# Mutations in a minibinder designed against a Comamonadaceae DUF2384 domain-containing protein

Target, a DUF2384 domain-containing protein from Comamonadaceae: MDQAFRASGGIAGSDEVTALLRRHTDQPISVLARWIVDRDVLCFHWQSRSMLPLFQFDPHTLTPRQPVVAVLGELAPALSDWEIALWFARCNPWLDDAAPVDAIDVDQRAVYEAARVDRYLIHG

Starting design, a minibinder of 79 residues: DRERRLFVLRIVVYQRRSDLGIPADIDELPLSTKVDKDGNIVGATAIDEDGNPTLYVRLDLDFNIKYSTRPEDAPKIFQ

In silico complex, binder last:
Amino acid sequence: MDQAFRASGGIAGSDEVTALLRRHTDQPISVLARWIVDRDVLCFHWQSRSMLPLFQFDPHTLTPRQPVVAVLGELAPALSDWEIALWFARCNPWLDDAAPVDAIDVDQRAVYEAARVDRYLIHG
Amino acid sequence: DRERRLFVLRIVVYQRRSDLGIPADIDELPLSTKVDKDGNIVGATAIDEDGNPTLYVRLDLDFNIKYSTRPEDAPKIFQ
Repeated sequence: MDQAFRASGGIAGSDEVTALLRRHTDQPISVLARWIVDRDVLCFHWQSRSMLPLFQFDPHTLTPRQPVVAVLGELAPALSDWEIALWFARCNPWLDDAAPVDAIDVDQRAVYEAARVDRYLIHG
Repeated sequence: DRERRLFVLRIVVYQRRSDLGIPADIDELPLSTKVDKDGNIVGATAIDEDGNPTLYVRLDLDFNIKYSTRPEDAPKIFQ
């Protein structure tokens, strides 16, 4: 999992994310808790810690990126956060074998449509 | 839902133990959960290997957090 996201900024523990959030809010734990419960962010268990891929955050505001939130909305009914993370990291045939994590910055609509197709094929 | 609130509550407990300097190497800690009248998980008590409470945490439905290491504070926290 670490290597899957290394080129896109890596993954961080929830403690590391809340430390970063303290620069933007005086209630970082409450903010992160809300995002996780509302499924605005991916958070999965890895190596005995709760981990978050950093690509899903705007680097300037440290808020969930809306193109990513839209993809999560499509996949969350069918996939766990771990499975969605793998979906973002793996080459996708609908994206000319680009990984969604790399393609989301180039063509966010194509990534969203790939998620809709793949959601259908899983439960279709 | 309940499963996601439990997952998040483990993160909150982990962070508060870390902030308090309590050993918090993992966020899979044994928890005794507290539920409201509608069945929503709104808090937890972190328990050590010997079964002793170490931290009392409330995470309400508006994501307000209260916590204490003191057993005498638990009734006020879990009201």

The site on the target combined a nonpolar helical surface, formed by Ile29, Ala33, Ile36 and Val37, with polar and charged residues including Asp15, Thr18, Arg22, Arg34, Arg39, His45 and Asp81. The binder met it with helix 1, strand 4 and nearby loops. All structures and outcomes described here are model-based predictions, and none has been tested experimentally.

## Trial 1. Binder positions 19 and 62

Isoleucine was put in place of Asp19, which formed a salt bridge from helix 1 to target Arg22, and glutamate in place of Asp62, a loop residue with a backbone hydrogen bond to target Arg34. Predicted binding was reduced, and neither mutation was kept. The variant could not be placed reliably on the target. Loss of the salt bridge was a plausible cause, although the two changes were not separated.

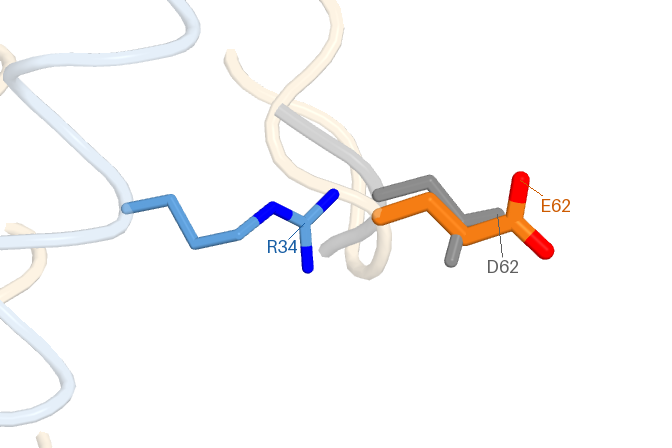
Glutamate (orange) in place of Asp62 (gray) near target Arg34 (blue), with the variant overlaid on the earlier design's pose. Here and below, any dashes link polar atoms that lie close in one sampled model; the description keeps to bonds found in a majority of the models.

## Trial 2. Binder position 12

Glutamate was introduced in place of Val12, a helix 1 residue resting against target Ile29. Predicted affinity fell sharply, so valine stayed. No well-defined complex emerged, probably because a carboxylate pressed against a hydrocarbon side chain gives up water without gaining a polar partner.

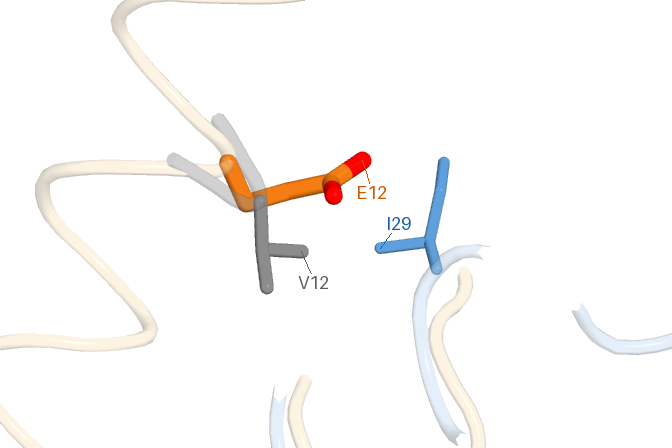
Glutamate in place of Val12, beside target Ile29.

## Trial 3. Binder position 4

This trial put tryptophan in place of Arg4. From helix 1, the arginine formed a salt bridge with target Asp81, hydrogen-bonded to the backbone of target Ile36, and lay against both Ile36 and the similarly charged Arg39. The mutation was strongly disfavored by the calculation and was dropped. Its contacts were uncertain, but a rigid, neutral indole would be unlikely to reproduce arginine's combination of charge pairing and hydrogen bonding.

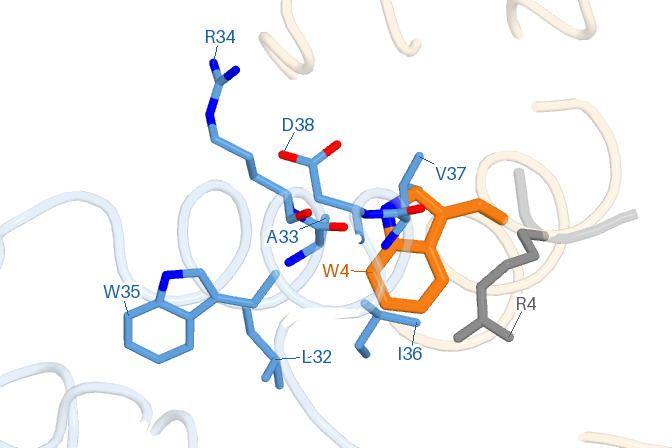
Tryptophan in place of Arg4, overlaid on the earlier design's pose, with target residues Leu32 through Asp38.

## Trial 4. Binder position 63

Arginine was tried in place of Phe63, a strand 4 residue that covered target Ala33, Arg34 and Val37 and made a backbone hydrogen bond to target Ser30. Predicted binding was much weaker, and phenylalanine was retained. The binding geometry was left unresolved. The mutation presumably removed nonpolar packing while bringing a positive charge close to target Arg34.

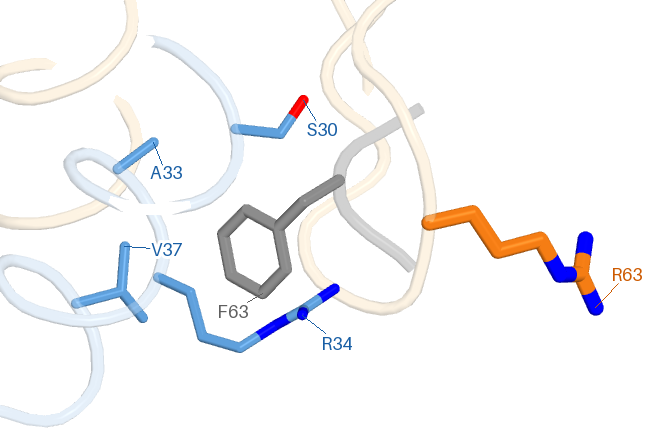
Arginine in place of Phe63, with target Ser30, Ala33, Arg34 and Val37.

## Trial 5. Binder position 4

Glutamate in place of Arg4 reversed the charge of the residue that linked target Asp81 and the Ile36 backbone, close to target Arg39. The variant was expected to be a far weaker binder and was discarded. It had no dependable placement. Any attraction to Arg39 apparently failed to compensate for the lost arginine contacts and possible repulsion from Asp81.

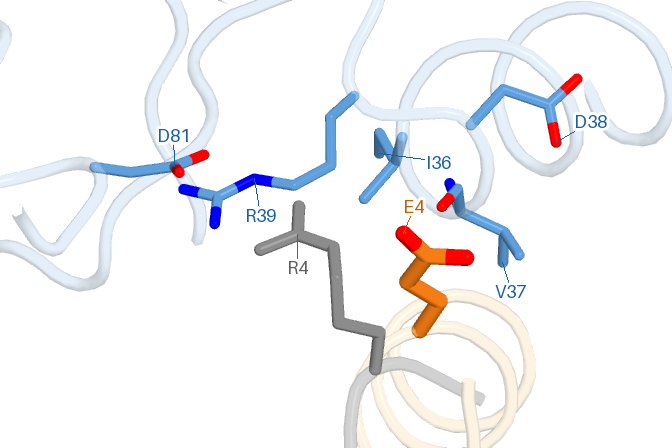
Glutamate in place of Arg4, overlaid on the earlier design's pose, with target Ile36, Val37, Asp38, Arg39 and Asp81.

## Trial 6. Binder positions 28 and 63

Arginine in place of Glu28 was combined with leucine in place of Phe63. The loop glutamate touched and hydrogen-bonded to target His45, while the phenylalanine lay over target Ala33, Arg34 and Val37. Predicted affinity fell steeply, and the pair was set aside. The model did not settle on a bound arrangement. The charge reversal, the loss of the ring, or both could have been responsible.

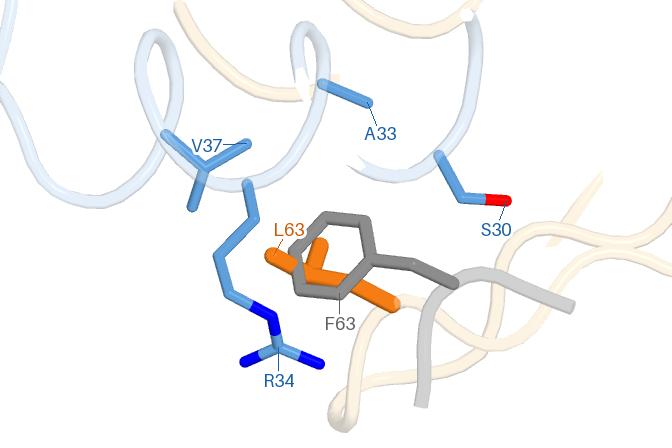
Leucine in place of Phe63, with target Ser30, Ala33, Arg34 and Val37.

## Trial 7. Binder position 65

Tyrosine was put in place of Ile65, which contacted target Ile29 and Ser30 from strand 4. Predicted binding was weaker, so isoleucine remained. The new contacts could not be assigned with confidence; the broad aromatic ring may have fitted poorly where a smaller aliphatic group had sat.

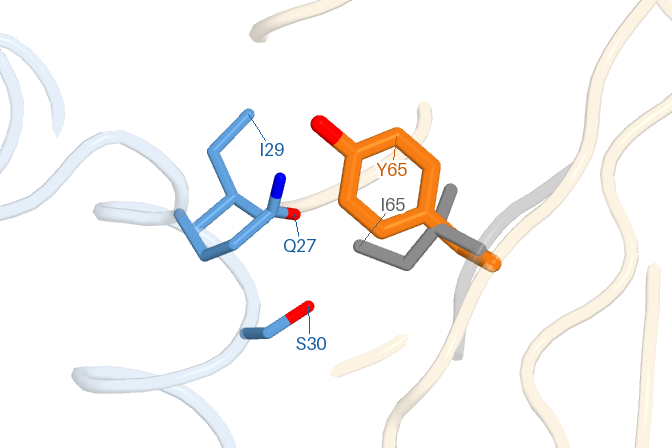
Tyrosine in place of Ile65, near target Gln27, Ile29 and Ser30.

## Trial 8. Binder position 62

Arginine was introduced in place of Asp62, the loop residue with a backbone hydrogen bond to target Arg34. Predicted binding was essentially unchanged, and the mutation was not carried forward. Arg62 only grazed Arg34. Elsewhere, binder Arg5 gained contact with target Val37, while binder Arg16 left target Ile29 and lay near target Arg22. A negative charge at position 62 therefore seemed dispensable, perhaps because the original contact used the backbone.

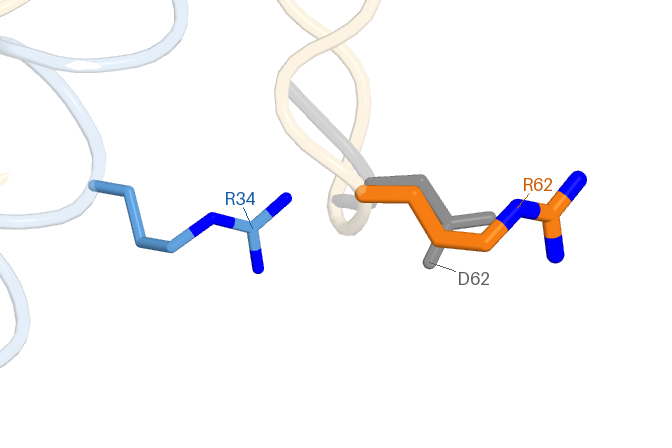
Arginine in place of Asp62, beside target Arg34.

## Trial 9. Binder position 63

Isoleucine in place of Phe63 exchanged the ring facing target Ala33, Arg34 and Val37 for a branched aliphatic group. The mutation was disfavored by the calculation and was not kept. No reliable complex was obtained. The penalty was smaller than with arginine, suggesting that nonpolar character helped but that size or shape also mattered.

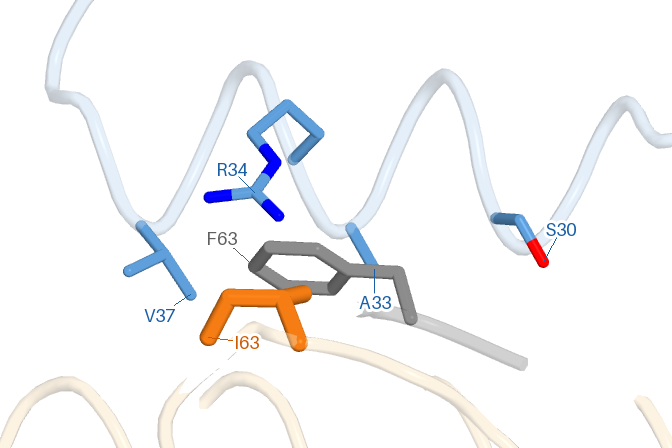
Isoleucine in place of Phe63, with target Ser30, Ala33, Arg34 and Val37.

## Trial 10. Binder position 63

Leucine in place of Phe63 was next tried alone, opposite the same target patch of Ala33, Arg34 and Val37. Predicted binding was reduced, and phenylalanine again stayed. The variant's position on the target was uncertain. Like isoleucine, leucine probably could not replace the broad face of the ring. The larger loss in trial 6 suggested that arginine at position 28 had added a cost there.

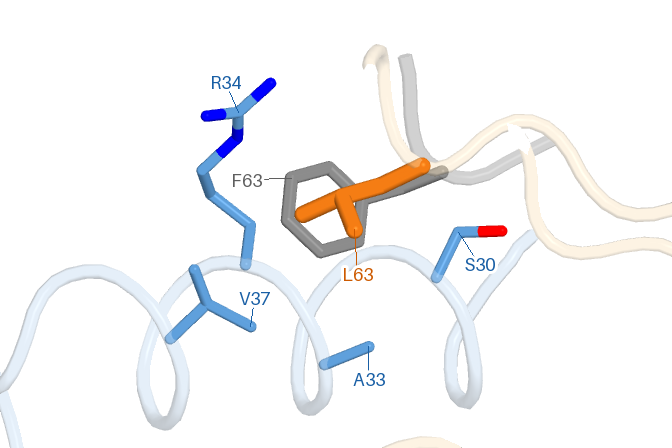
Leucine in place of Phe63, near target Ser30, Ala33, Arg34 and Val37.

## Trial 11. Binder position 28

Glutamine in place of Glu28 neutralized the loop residue hydrogen-bonded to target His45 while roughly preserving its shape. Predicted affinity fell, and glutamate was retained. Although the model gave no trustworthy contacts, the result suggested that a carboxylate suited this position better than an amide, possibly as a stronger hydrogen-bond acceptor for the histidine.

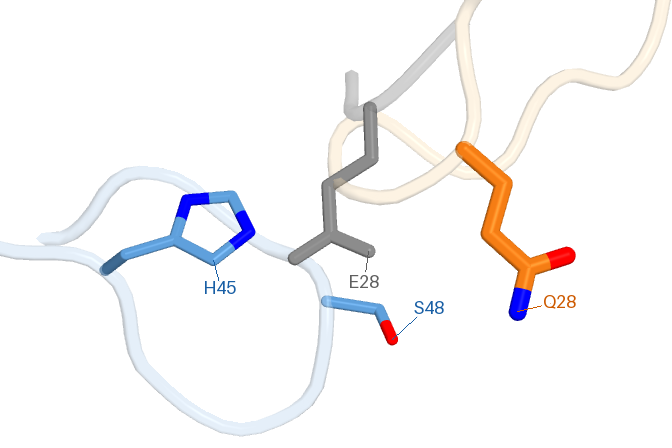
Glutamine in place of Glu28, with target His45 and Ser48.

## Trial 12. Binder positions 62 and 63

Proline was put in place of Asp62 and methionine in place of Phe63. The old residues made backbone hydrogen bonds to target Arg34 and Ser30, respectively, and the ring covered target Ala33, Arg34 and Val37. Predicted binding was much weaker, leaving the starting sequence as the best design so far. The bound arrangement was poorly defined. Proline may have distorted the loop and methionine may have packed less well than the ring, but their effects could not be told apart.

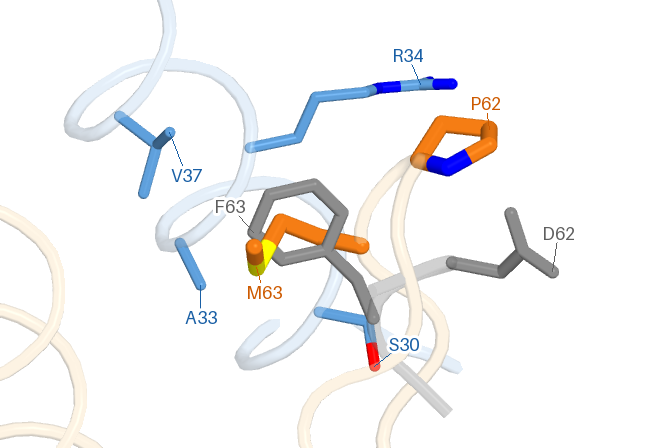
Methionine in place of Phe63 and proline in place of Asp62, with target Ser30, Ala33, Arg34 and Val37.

## Trial 13. Binder position 65

Methionine was tried in place of Ile65, which rested on target Ile29 and Ser30. Predicted affinity stayed about level, and the mutation was not adopted. Met65 kept only the Ile29 contact, and binder Arg16 lost its own contact with Ile29. A flexible nonpolar chain was apparently easier to accommodate here than tyrosine, without offering an advantage.

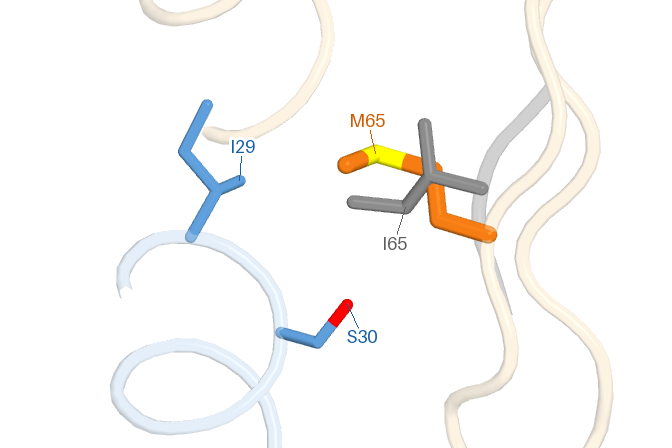
Methionine in place of Ile65, beside target Ile29 and Ser30.

## Trial 14. Binder positions 11 and 18

Helix 1 received leucine in place of Ile11, which touched target Ser50, and histidine in place of Ser18, which had no consistent target contact. Predicted binding was improved, and the variant became the best design so far. Leu11 lay against target Ser14, His18 just brushed target Asp15, and binder Ile26 gained contact with target Arg49. Adjusted packing may have helped, but neither mutation could be credited individually.

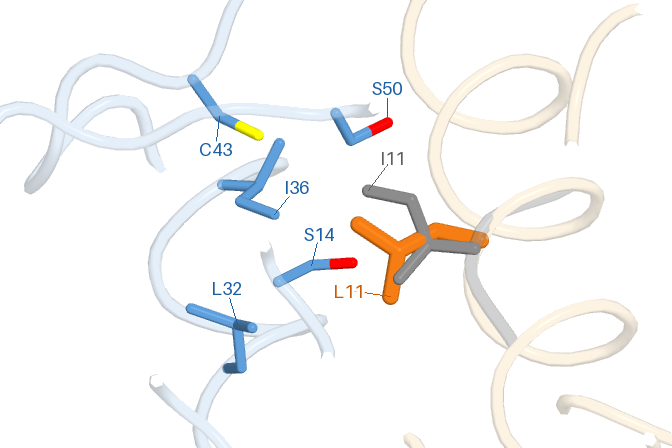
Leucine in place of Ile11, with target Ser14, Leu32, Ile36, Cys43 and Ser50.

## Trial 15. Binder positions 33 and 60

The design carrying Leu11 and His18 received isoleucine in place of Thr33, in strand 1, and serine in place of Asp60, in strand 3. Neither old residue steadily touched the target. The pair was strongly disfavored by the calculation and was dropped. The variant could not be positioned with confidence, and interface contacts did not explain the loss. One or both mutations may have disturbed the binder's own fold.

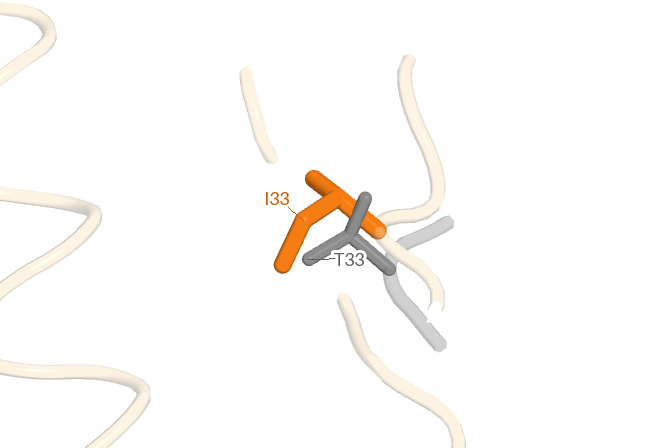
Isoleucine in place of Thr33, with no target residue close enough to be drawn.

## Trial 16. Binder position 16

Leucine was introduced in place of Arg16, a helix 1 residue whose positive charge lay near target Arg22 in the best design so far. Predicted affinity rose substantially, and the mutation was carried forward. Leu16 settled against target Ile29, binder Arg4 gained contact with target Val37, and binder Leu11 reached target Ser50. The mutation probably relieved charge repulsion while extending the nonpolar cover around Ile29.

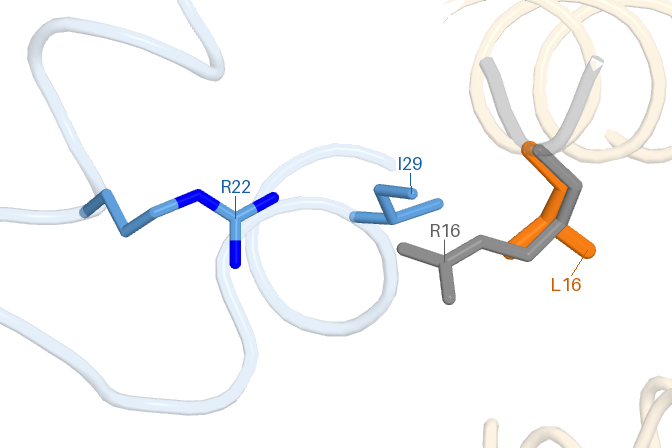
Leucine in place of Arg16, with target Arg22 and Ile29.

## Trial 17. Binder position 17

Leucine was put in place of Arg17, the next residue along helix 1, which had no persistent target contact. The variant was expected to be a stronger binder and became the best design so far. Leu17 also lacked a steady partner on the target, so contacts did not account for the gain. Removing positive charge from a binder facing an arginine-rich site, or altering packing within the binder, might have contributed.

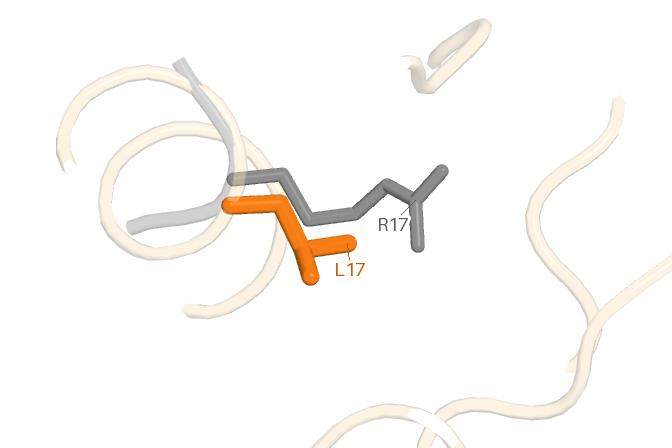
Leucine in place of Arg17, with no target residue near enough to be shown.

## Trial 18. Binder position 19

Glutamate in place of Asp19 lengthened the side chain that formed a salt bridge with target Arg22. Predicted binding was about the same, and aspartate was kept. Glu19 preserved the bridge, while binder Gln15 exchanged its hydrogen bond to target Thr18 for one to the backbone of target Asp15. Either acidic side chain appeared able to reach Arg22.

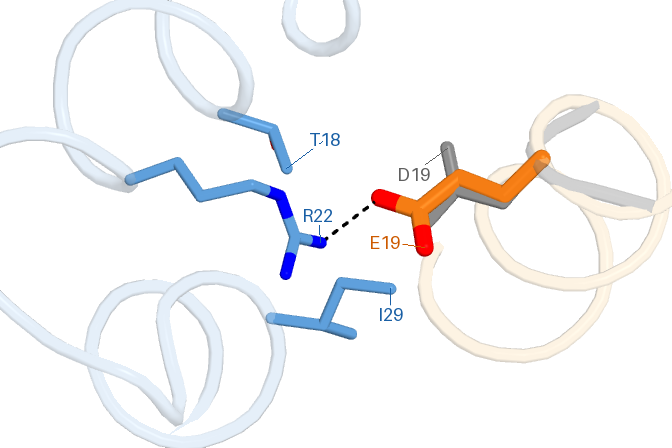
Glutamate in place of Asp19, with target Thr18, Arg22 and Ile29.

## The final design and the target's preferences

The best design overall came from trial 17 and differed from the start by Leu11, Leu16, Leu17 and His18. Its predicted binding was much stronger than that of the starting design, and its interface was modelled with confidence.

Final design: DRERRLFVLRLVVYQLLHDLGIPADIDELPLSTKVDKDGNIVGATAIDEDGNPTLYVRLDLDFNIKYSTRPEDAPKIFQ

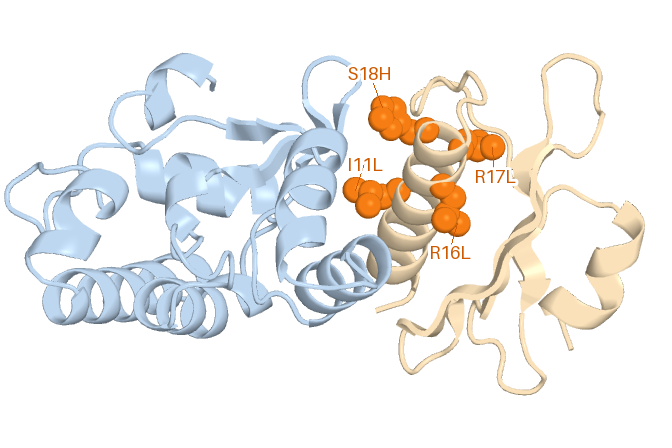
The whole final complex, with the target in pale blue, the binder in pale orange and the side chains that differ from the start as orange spheres.

The predictions favored nonpolar cover over target Ile29, Ala33, Ile36 and Val37. Binder Val12, Leu16 and Ile65 gathered around Ile29, while binder Phe7, Val8 and Phe63 covered the rest. Position 63 preferred phenylalanine to every replacement tried, and position 65 accepted isoleucine or methionine. Binder Leu11, favored together with His18, rested against target Ser14.

Around this patch, the calculation favored complementary polar groups: arginine at position 4 for target Asp81 and the Ile36 backbone, and an acid at position 19 for target Arg22. Binder Gln15, never varied, hydrogen-bonded to target Ser14 and Thr18. Glutamate was preferred at position 28 in the starting design, although in the final complex binder Asp27 made that loop's hydrogen bonds, to target His45 and Ser48.

The predictions argued against glutamate at position 12, a positive charge at position 16 beside target Arg22, tyrosine at position 65, and loss of Arg4 or Phe63. They also favored care at positions without steady target contacts, where leucine at 17 improved predicted binding but the paired mutations at 33 and 60 greatly reduced it.